The target is a bacterial GIY-YIG nuclease family protein.

Target sequence: MSTQVKIGDRTFSCVKLSEANFKDIAAVYVILCVEKGGSWTVLDVGQSGEVGTRINSHDRQSCWESNCTNKNIWVCVYPMPSSQYSKDDRTQFESFLRKKYNPPCGER

Starting minibinder sequence: MSELEKIQEFVERGFDIIRRFMGEEEAERIREEHNQGSLEDLYDYLKENGLLPDDPEFRREFEELIEEFRKYFQ

This is the structural model for those sequences.
């Protein structure tokens, strides 16, 4: 079951990390911490040509958990299919979001 | 309904108020500039950037919504 969230000026499809089962599509993804007081913050932003594989690798999960102590972590995906978008397009959008949110995790 | 879905519902209701008092173009500009993910952060953003309209009904409606939000997430 996914939740629609406006991040930047785009609508992302979000699920809890524990329930994530994304297909391998080309996408930009955003990792959120959802706080008990009713807010979310951005932990990480990335892009992948195979987002399901990327999310399942959990390479940066220790950083996400360190920056989200209640561990209520969500994965949000914005599809950018290669038939319509280049990797440069995904990288540009990723960079835009990283500048906007200044996440604590991922490459600076 | 998930916590995240409810958070987004409140934020969108806040933007509905913004749209009614300030118009669609200003509401979209605020959405593009706003970086935080809660209703309270949105209201703080408006205050900190001098974007609150002079109409006292705006503050009343927005603060009622914030009270509803707080009650839900307490």
């Amino acid at each position: 079951m996914s939740t629609q969230v406006k991040i930047g000026d785009r609508t992302f499809s979000c699920v809890k990390l524990s329930e994530a089962n994304f297909k391998d599509i080309a996408a930009v993804y955003v990792i959120l911490c959802v706080e008990k007081g009713g807010s979310w913050t951005v932990l990480d932003v990335g892009q992948s040509g195979e987002v399901g594989t990327r999310i399942n690798s959990h390479d940066r999960q220790s950083c996400w958990e360190s920056n989200c102590t209640n561990k209520n972590i969500w994965v949000c995906v914005y599809p950018m299919p290669s038939s319509q978008y280049s990797k440069d397009d995904r990288t540009q959008f990723e960079s835009f979001l990283r500048k906007k949110y200044n996440p604590p995790c991922g490459e600076r | 309904m998930s916590e995240l879905e409810k958070i987004q519902e409140f934020v969108e209701r806040g933007f509905d108020i913004i749209r009614r008092f300030m118009g669609e173009e200003e509401a979209e500009r605020i959405r593009e500039e706003h970086n935080q993910g809660s209703l309270e952060d949105l209201y703080d953003y408006l205050k900190e950037n001098g974007l609150l309209p002079d109409d006292p009904e705006f503050r009343r409606e927005f603060e009622e919504l914030i009270e509803e939000f707080r009650k839900y997430f307490q």

All structures and binding outcomes described here were computed, and none was measured in an experiment.

## Round 1: Leu4Tyr and Phe69Met

Leu4, in the binder's first helix, lay against a largely hydrophobic patch on the target's strands: Thr3, Val5, Cys14, Leu32, Val34, Trp40 and Trp74. Binder Phe69, in helix 4, rested on target Gly38. Together, Leu4Tyr and Phe69Met were predicted to be strongly deleterious, so the starting design remained the running best. No reliable binding mode emerged. Tyrosine may have been too large and polar for the patch, although either mutation could have been responsible.

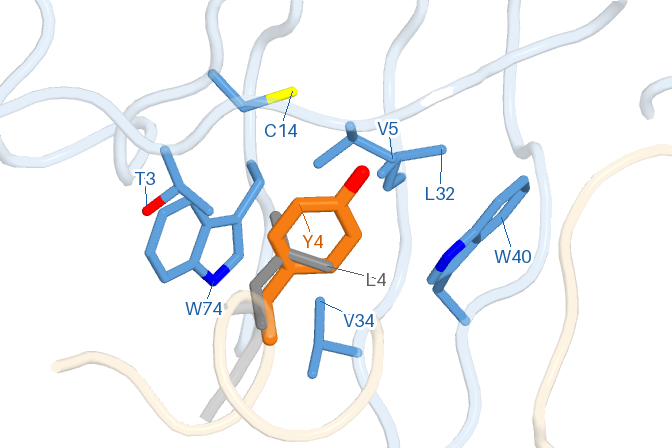
Leu4Tyr is overlaid on the earlier pose, with the old side chain gray, the new one orange, and target Thr3, Val5, Cys14, Leu32, Val34, Trp40 and Trp74 blue. Here and below, any dashes link polar atoms that lie close in one sampled model; some don't hold up in repeat predictions, and the text doesn't count them.

## Round 2: Ser38Asp

Ser38Asp altered a binder loop residue that touched target Ser39. The mutation was computed to be highly unfavorable and was dropped. The binder's placement became uncertain, perhaps because a close contact that accommodated a small, neutral hydroxyl could not accept a charged carboxylate, which is costly to strip of water.

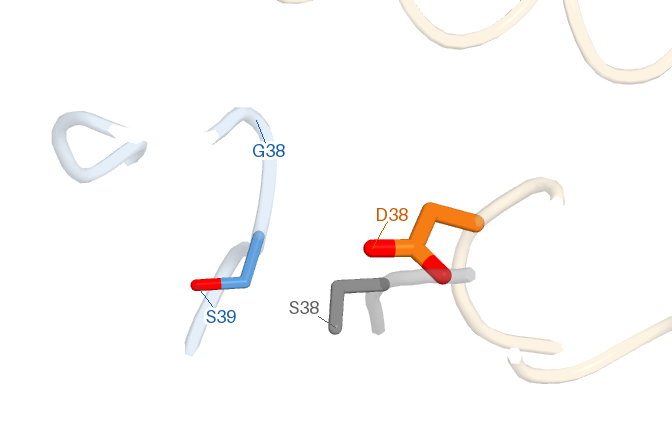
Binder mutation Ser38Asp is shown beside target Gly38 and Ser39.

## Round 3: Glu12Tyr

Glu12Tyr put an aromatic ring in helix 1, where the glutamate had only grazed target Lys6. Its predicted effect was severely deleterious, and the running best stood. The complex was too uncertain to read contacts from. Losing a negative charge near the lysine may have mattered, but so marginal a contact hardly explained the size of the effect.

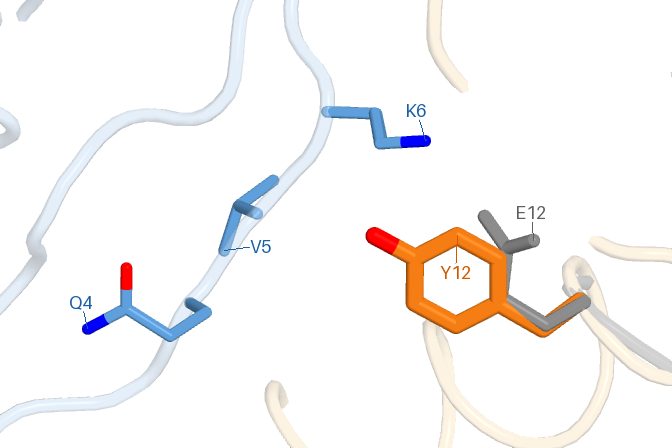
Glu12Tyr is superimposed on the earlier pose near target Gln4, Val5 and Lys6.

## Round 4: Leu4Thr

Leu4Thr shortened the binder side chain that reached into the patch around target Val5, Leu32 and Trp40. This single mutation was computed to be very unfavorable, and leucine stayed. No dependable pose was found. Threonine is polar and branches close to the backbone, so it probably could not cover the nonpolar surface that leucine had buried.

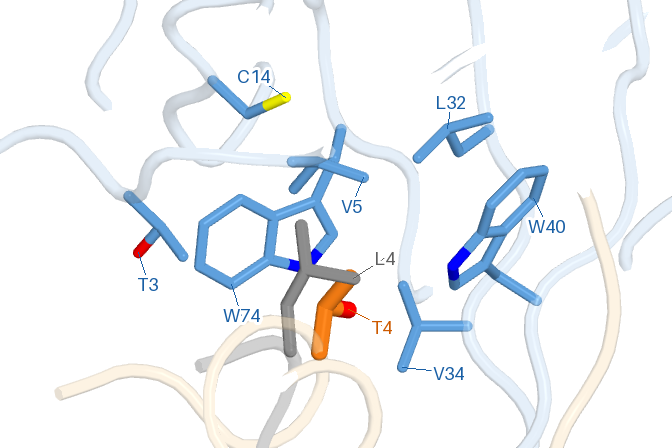
Leu4Thr is laid onto the earlier pose among target residues including Val5, Leu32 and Trp40.

## Round 5: Ser2Ile and Arg31Asp

Ser2, in the binder's opening loop, hydrogen-bonded to target Thr3 and leaned on target Trp74. Binder Arg31, in helix 2, sat near the like charge of target Lys6. Combining Ser2Ile with Arg31Asp was predicted to be strongly deleterious, and neither was kept. The binder could not be placed reliably. Reversing the charge might have relieved repulsion, while isoleucine removed a hydrogen-bonding hydroxyl, but their separate effects remained unknown.

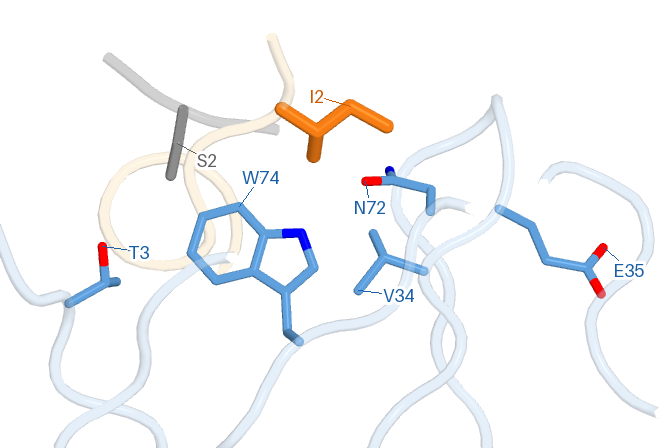
Ser2Ile appears with target Thr3, Val34, Glu35, Asn72 and Trp74.

## Round 6: Leu4Phe and Phe69Glu

Leu4Phe enlarged the binder residue on the target's hydrophobic patch, and Phe69Glu replaced the ring lying on target Gly38 with an acid. The pair was computed to be highly unfavorable and was discarded. It gave no trustworthy complex. A rigid ring may have fitted the patch poorly despite being nonpolar, or the glutamate may have been unsuited to the target loop.

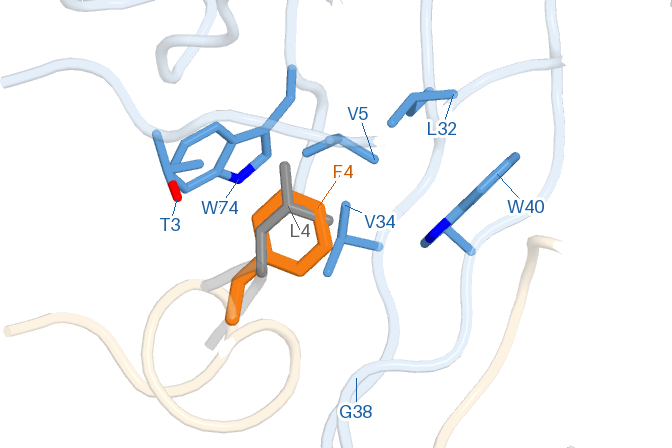
Leu4Phe is shown among target Thr3, Val5, Leu32, Val34, Gly38, Trp40 and Trp74.

## Round 7: Glu3Asp, Glu33Leu and Phe73Leu

In the binder, Glu3 of helix 1 hydrogen-bonded to target Asn72, Glu33 of helix 2 brushed target Lys100, and Phe73 of helix 4 covered target Gly37 and Gly38. Glu3Asp, Glu33Leu and Phe73Leu were jointly predicted to be severely deleterious, leaving the running best unchanged. The binding mode was unresolved. Aspartate's shorter reach and the loss of a flat ring over the glycines were both plausible causes.

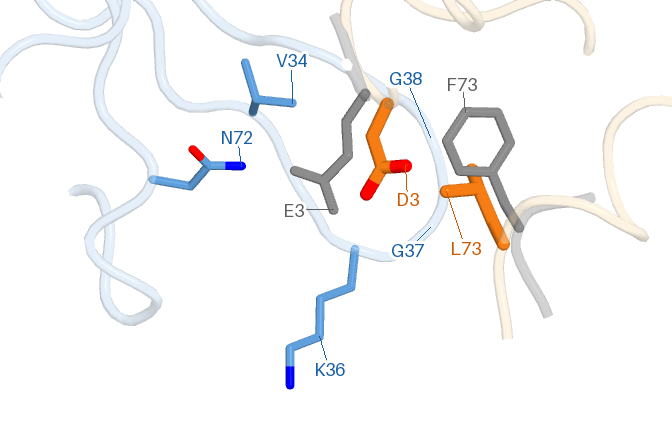
Phe73Leu and Glu3Asp are overlaid on the earlier pose with target Val34, Lys36, Gly37, Gly38 and Asn72.

## Round 8: Glu12Ser

Glu12Ser placed a small polar residue where the binder's glutamate had skimmed target Lys6. It was computed to be unfavorable and was not retained. Ser12 made no lasting contact with the target, and binder Asn35 lost its hydrogen bond to target Lys100. Since serine and tyrosine both removed the charge, a loose attraction to Lys6 may have been useful here.

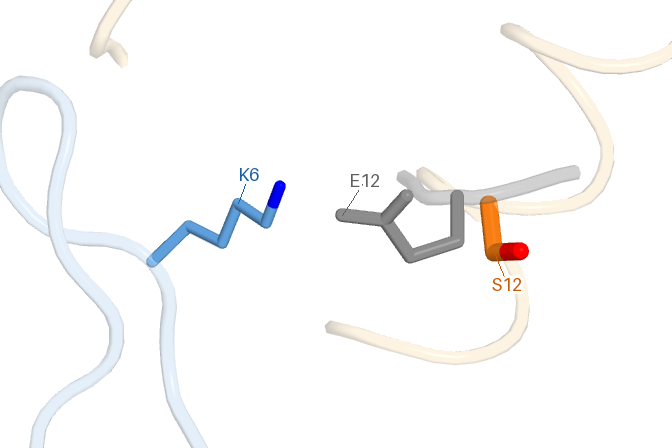
Glu12Ser is shown next to target Lys6.

## Round 9: Phe69Trp

Phe69Trp enlarged the helix 4 ring that rested on target Gly38. The mutation was predicted to be beneficial, and this variant became the running best. Trp69 still lay against Gly38 and also hydrogen-bonded to its backbone. Glycine leaves the main chain exposed, so tryptophan probably suited this loop by offering both a flat face and a ring NH, a donor that phenylalanine lacks.

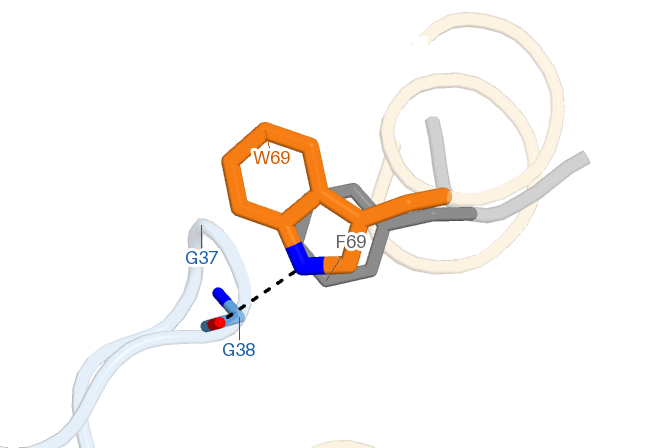
Phe69Trp is shown beside target Gly37 and Gly38.

## Round 10: Gln36Leu and Trp69Thr

Gln36Leu changed a binder loop residue in faint contact with target Trp40, while Trp69Thr removed the ring that covered and bonded to target Gly38. The computed result was unfavorable, so both were dropped. Neither Leu36 nor Thr69 engaged the target consistently. Threonine was probably too short to reach the glycine loop, though Gln36Leu may have shared in the cost.

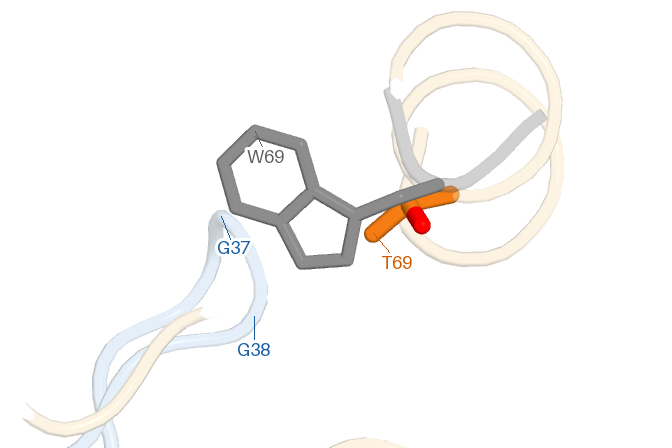
Trp69Thr appears with target Gly37 and Gly38.

## Round 11: Leu4Thr and Gly37Ser

Leu4Thr, at the target's hydrophobic patch, was paired with Gly37Ser in a binder loop, where the glycine formed a main-chain hydrogen bond with the backbone of target Trp40. Predicted to be strongly deleterious, the pair was set aside. No well-defined complex resulted. Leu4Thr had been similarly damaging alone, so this round revealed little about whether the binder needed its glycine.

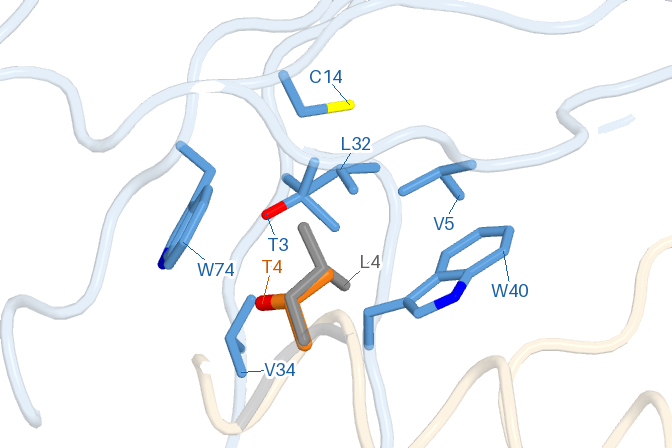
Leu4Thr is superimposed on the earlier pose, with target residues including Cys14, Val34, Trp40 and Trp74.

## Round 12: Trp69Tyr

Trp69Tyr exchanged one aromatic residue for another where the binder touched target Gly38 and bonded to its backbone. The exchange was computed to be highly unfavorable, and tryptophan was retained. The pose became unreliable. Tyrosine's hydroxyl sits at the ring's tip and may have been badly placed for this loop. Because phenylalanine had been tolerated, the smaller ring alone was an unlikely explanation.

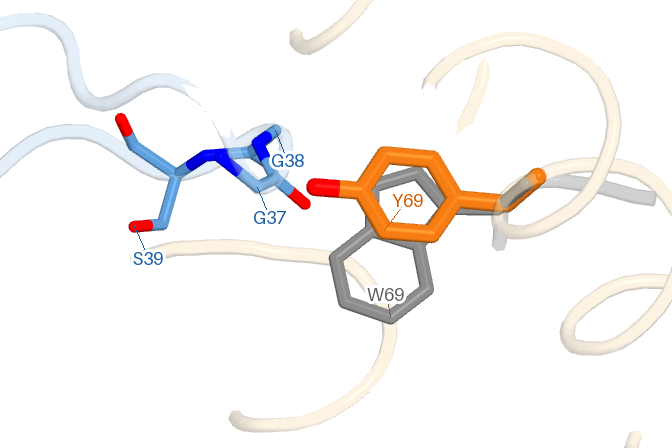
Trp69Tyr is laid onto the earlier pose beside target Gly37, Gly38 and Ser39.

## Round 13: Glu32Tyr and His34Phe

Binder Glu32, in helix 2, hydrogen-bonded through its backbone to target Lys100, which His34 in the following binder loop touched only lightly. Glu32Tyr and His34Phe together were computed to be favorable, and both joined Trp69 in the running best.

Tyr32 kept the backbone bond and settled against target Asp9 and Phe96. The backbone of Phe34 gained a hydrogen bond to Lys100, while binder Arg31 stopped packing against target Lys6. Tyrosine may have helped by burying more surface and removing an acid near Asp9, and phenylalanine by adjusting the loop, but neither was tested alone.

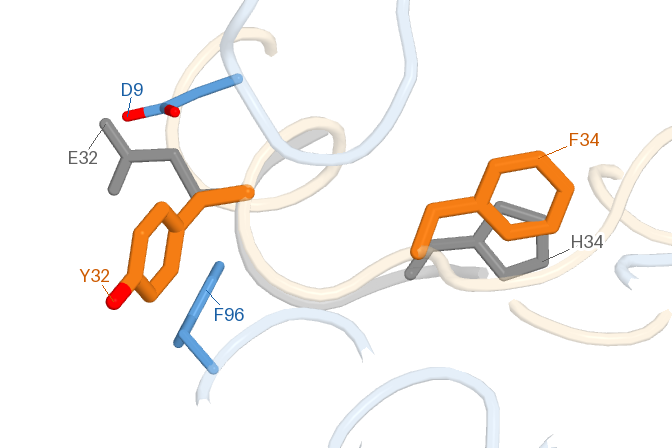
Glu32Tyr and His34Phe are shown with target Asp9 and Phe96.

## Round 14: Glu3Gln

Glu3Gln neutralized a helix 1 residue that lay against target Val34 and hydrogen-bonded to target Asn72. It was predicted to be deleterious, and glutamate stayed. Gln3 preserved the bond to Asn72 but lost the contact with Val34. The hydrogen bond alone therefore seemed insufficient, with glutamate's charge or exact placement probably contributing as well.

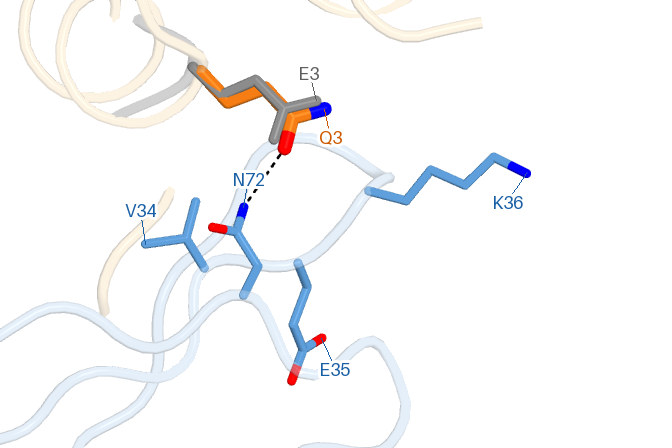
Glu3Gln appears near target Val34, Glu35, Lys36 and Asn72.

## Round 15: Arg31Tyr

Arg31Tyr removed the positive charge that helix 2 held close to target Lys6. The mutation was computed to be very unfavorable and was not carried forward. Yet Tyr31 rested against Lys6 and hydrogen-bonded to the backbone of target Gly8. These contacts did not explain the result, which showed that a locally attractive change could accompany a poorer prediction overall.

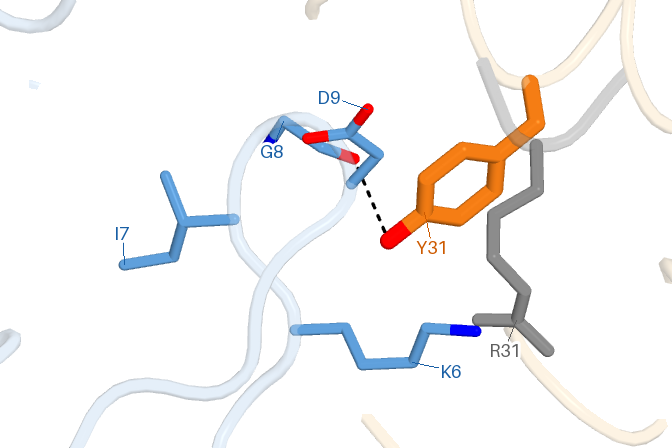
Arg31Tyr is shown alongside target Lys6, Ile7, Gly8 and Asp9.

## Round 16: Leu4Met, Glu33Ala and Trp69Leu

Binder Leu4 occupied the hydrophobic patch, Glu33 now bonded through its backbone to target Lys100, and Trp69 covered and bonded to target Gly38. The combination of Leu4Met, Glu33Ala and Trp69Leu was predicted to be severely deleterious and was rejected. Its binding geometry was uncertain. Alanine could in principle keep a backbone bond, so methionine's flexibility or the loss of the indole ring seemed likelier causes, though none was isolated.

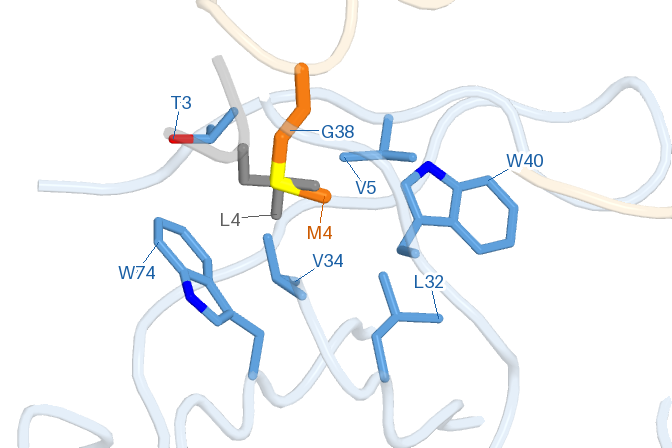
Leu4Met is shown among target Thr3, Val5, Leu32, Val34, Gly38, Trp40 and Trp74.

## Round 17: Glu3Val and Gln36Glu

Glu3Val replaced the binder's contact with target Val34 and Asn72, and Gln36Glu added charge to a loop residue that grazed target Trp40 and Tyr101. The computed effect was strongly unfavorable, and the running best held. No convincing pose was obtained. Valine's side chain could not bond to Asn72, a possible cause, but the new acid might also have interfered.

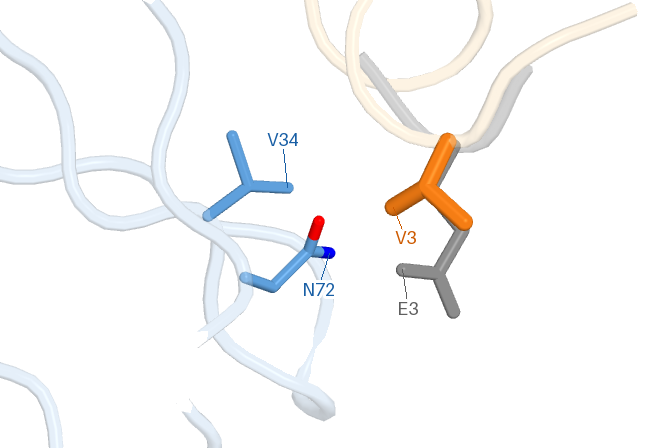
Glu3Val is overlaid on the earlier pose near target Val34 and Asn72.

## Round 18: Asp41Ser, Tyr45Phe and Trp69His

Asp41Ser and Tyr45Phe changed helix 3 residues with no persistent target contact, while Trp69His replaced the ring that lay on and bonded to target Gly38. The set was predicted to be beneficial, and all three entered the running best.

His69 hydrogen-bonded to the backbone of target Gly37 instead. Ser41 and Phe45 still made no regular contact, and binder Asn35 ceased to rest on target Tyr101. Like tryptophan, histidine has a ring NH that may have suited the glycine loop, but the helix 3 mutations could have helped indirectly through the binder's fold.

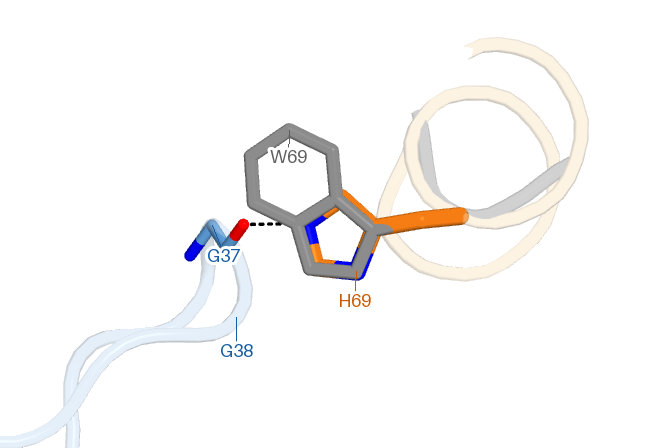
Trp69His is shown beside target Gly37 and Gly38.

## The final design and what the target wants

The best design overall carried Glu32Tyr, His34Phe, Asp41Ser, Tyr45Phe and Phe69His, and was computed to be far more favorable than the start, with a confidently predicted interface.

Final sequence: MSELEKIQEFVERGFDIIRRFMGEEEAERIRYEFNQGSLESLYDFLKENGLLPDDPEFRREFEELIEEHRKYFQ

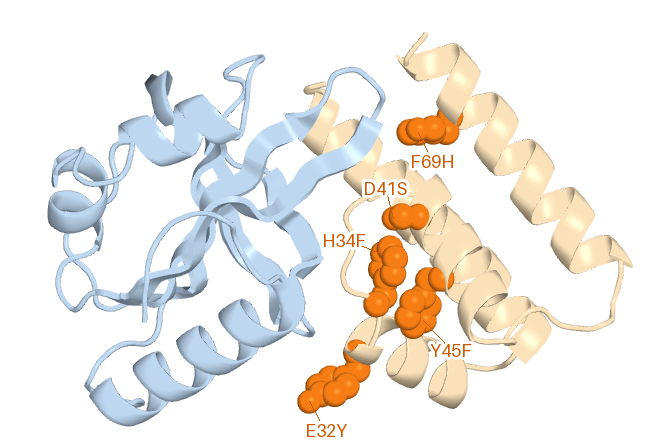
The whole final complex is shown with the target pale blue, the binder pale orange, and side chains that differ from the start as orange spheres.

The predictions favored leucine at binder position 4, on the hydrophobic face of the target's strands. Nearby, they preferred Glu3, bonded to target Asn72, and Glu12 over the neutral replacements tried. Binder Ser2, Glu5, Ile7 and Gln8 supplied further contacts but were never varied alone.

At the target's Gly37 and Gly38, the better designs offered a ring with an NH at binder position 69, tryptophan or histidine, alongside Phe73. The binder's own Gly37 bonded to the backbone of target Trp40, and its small, neutral Ser38 lay against target Ser39. Binder Tyr32 and Phe34 were favored as a pair, with the tyrosine covering target Asp9 and Phe96. Target Lys100 was held by the backbone of binder residues 32 to 34 and by Asn35.

The predictions argued most clearly against threonine at binder position 4, aspartate at 38, and tyrosine at 12, 31 or 69, and less strongly against glutamine at 3 and serine at 12. Every other replacement of Leu4 also fared very poorly, although always in combination with further mutations.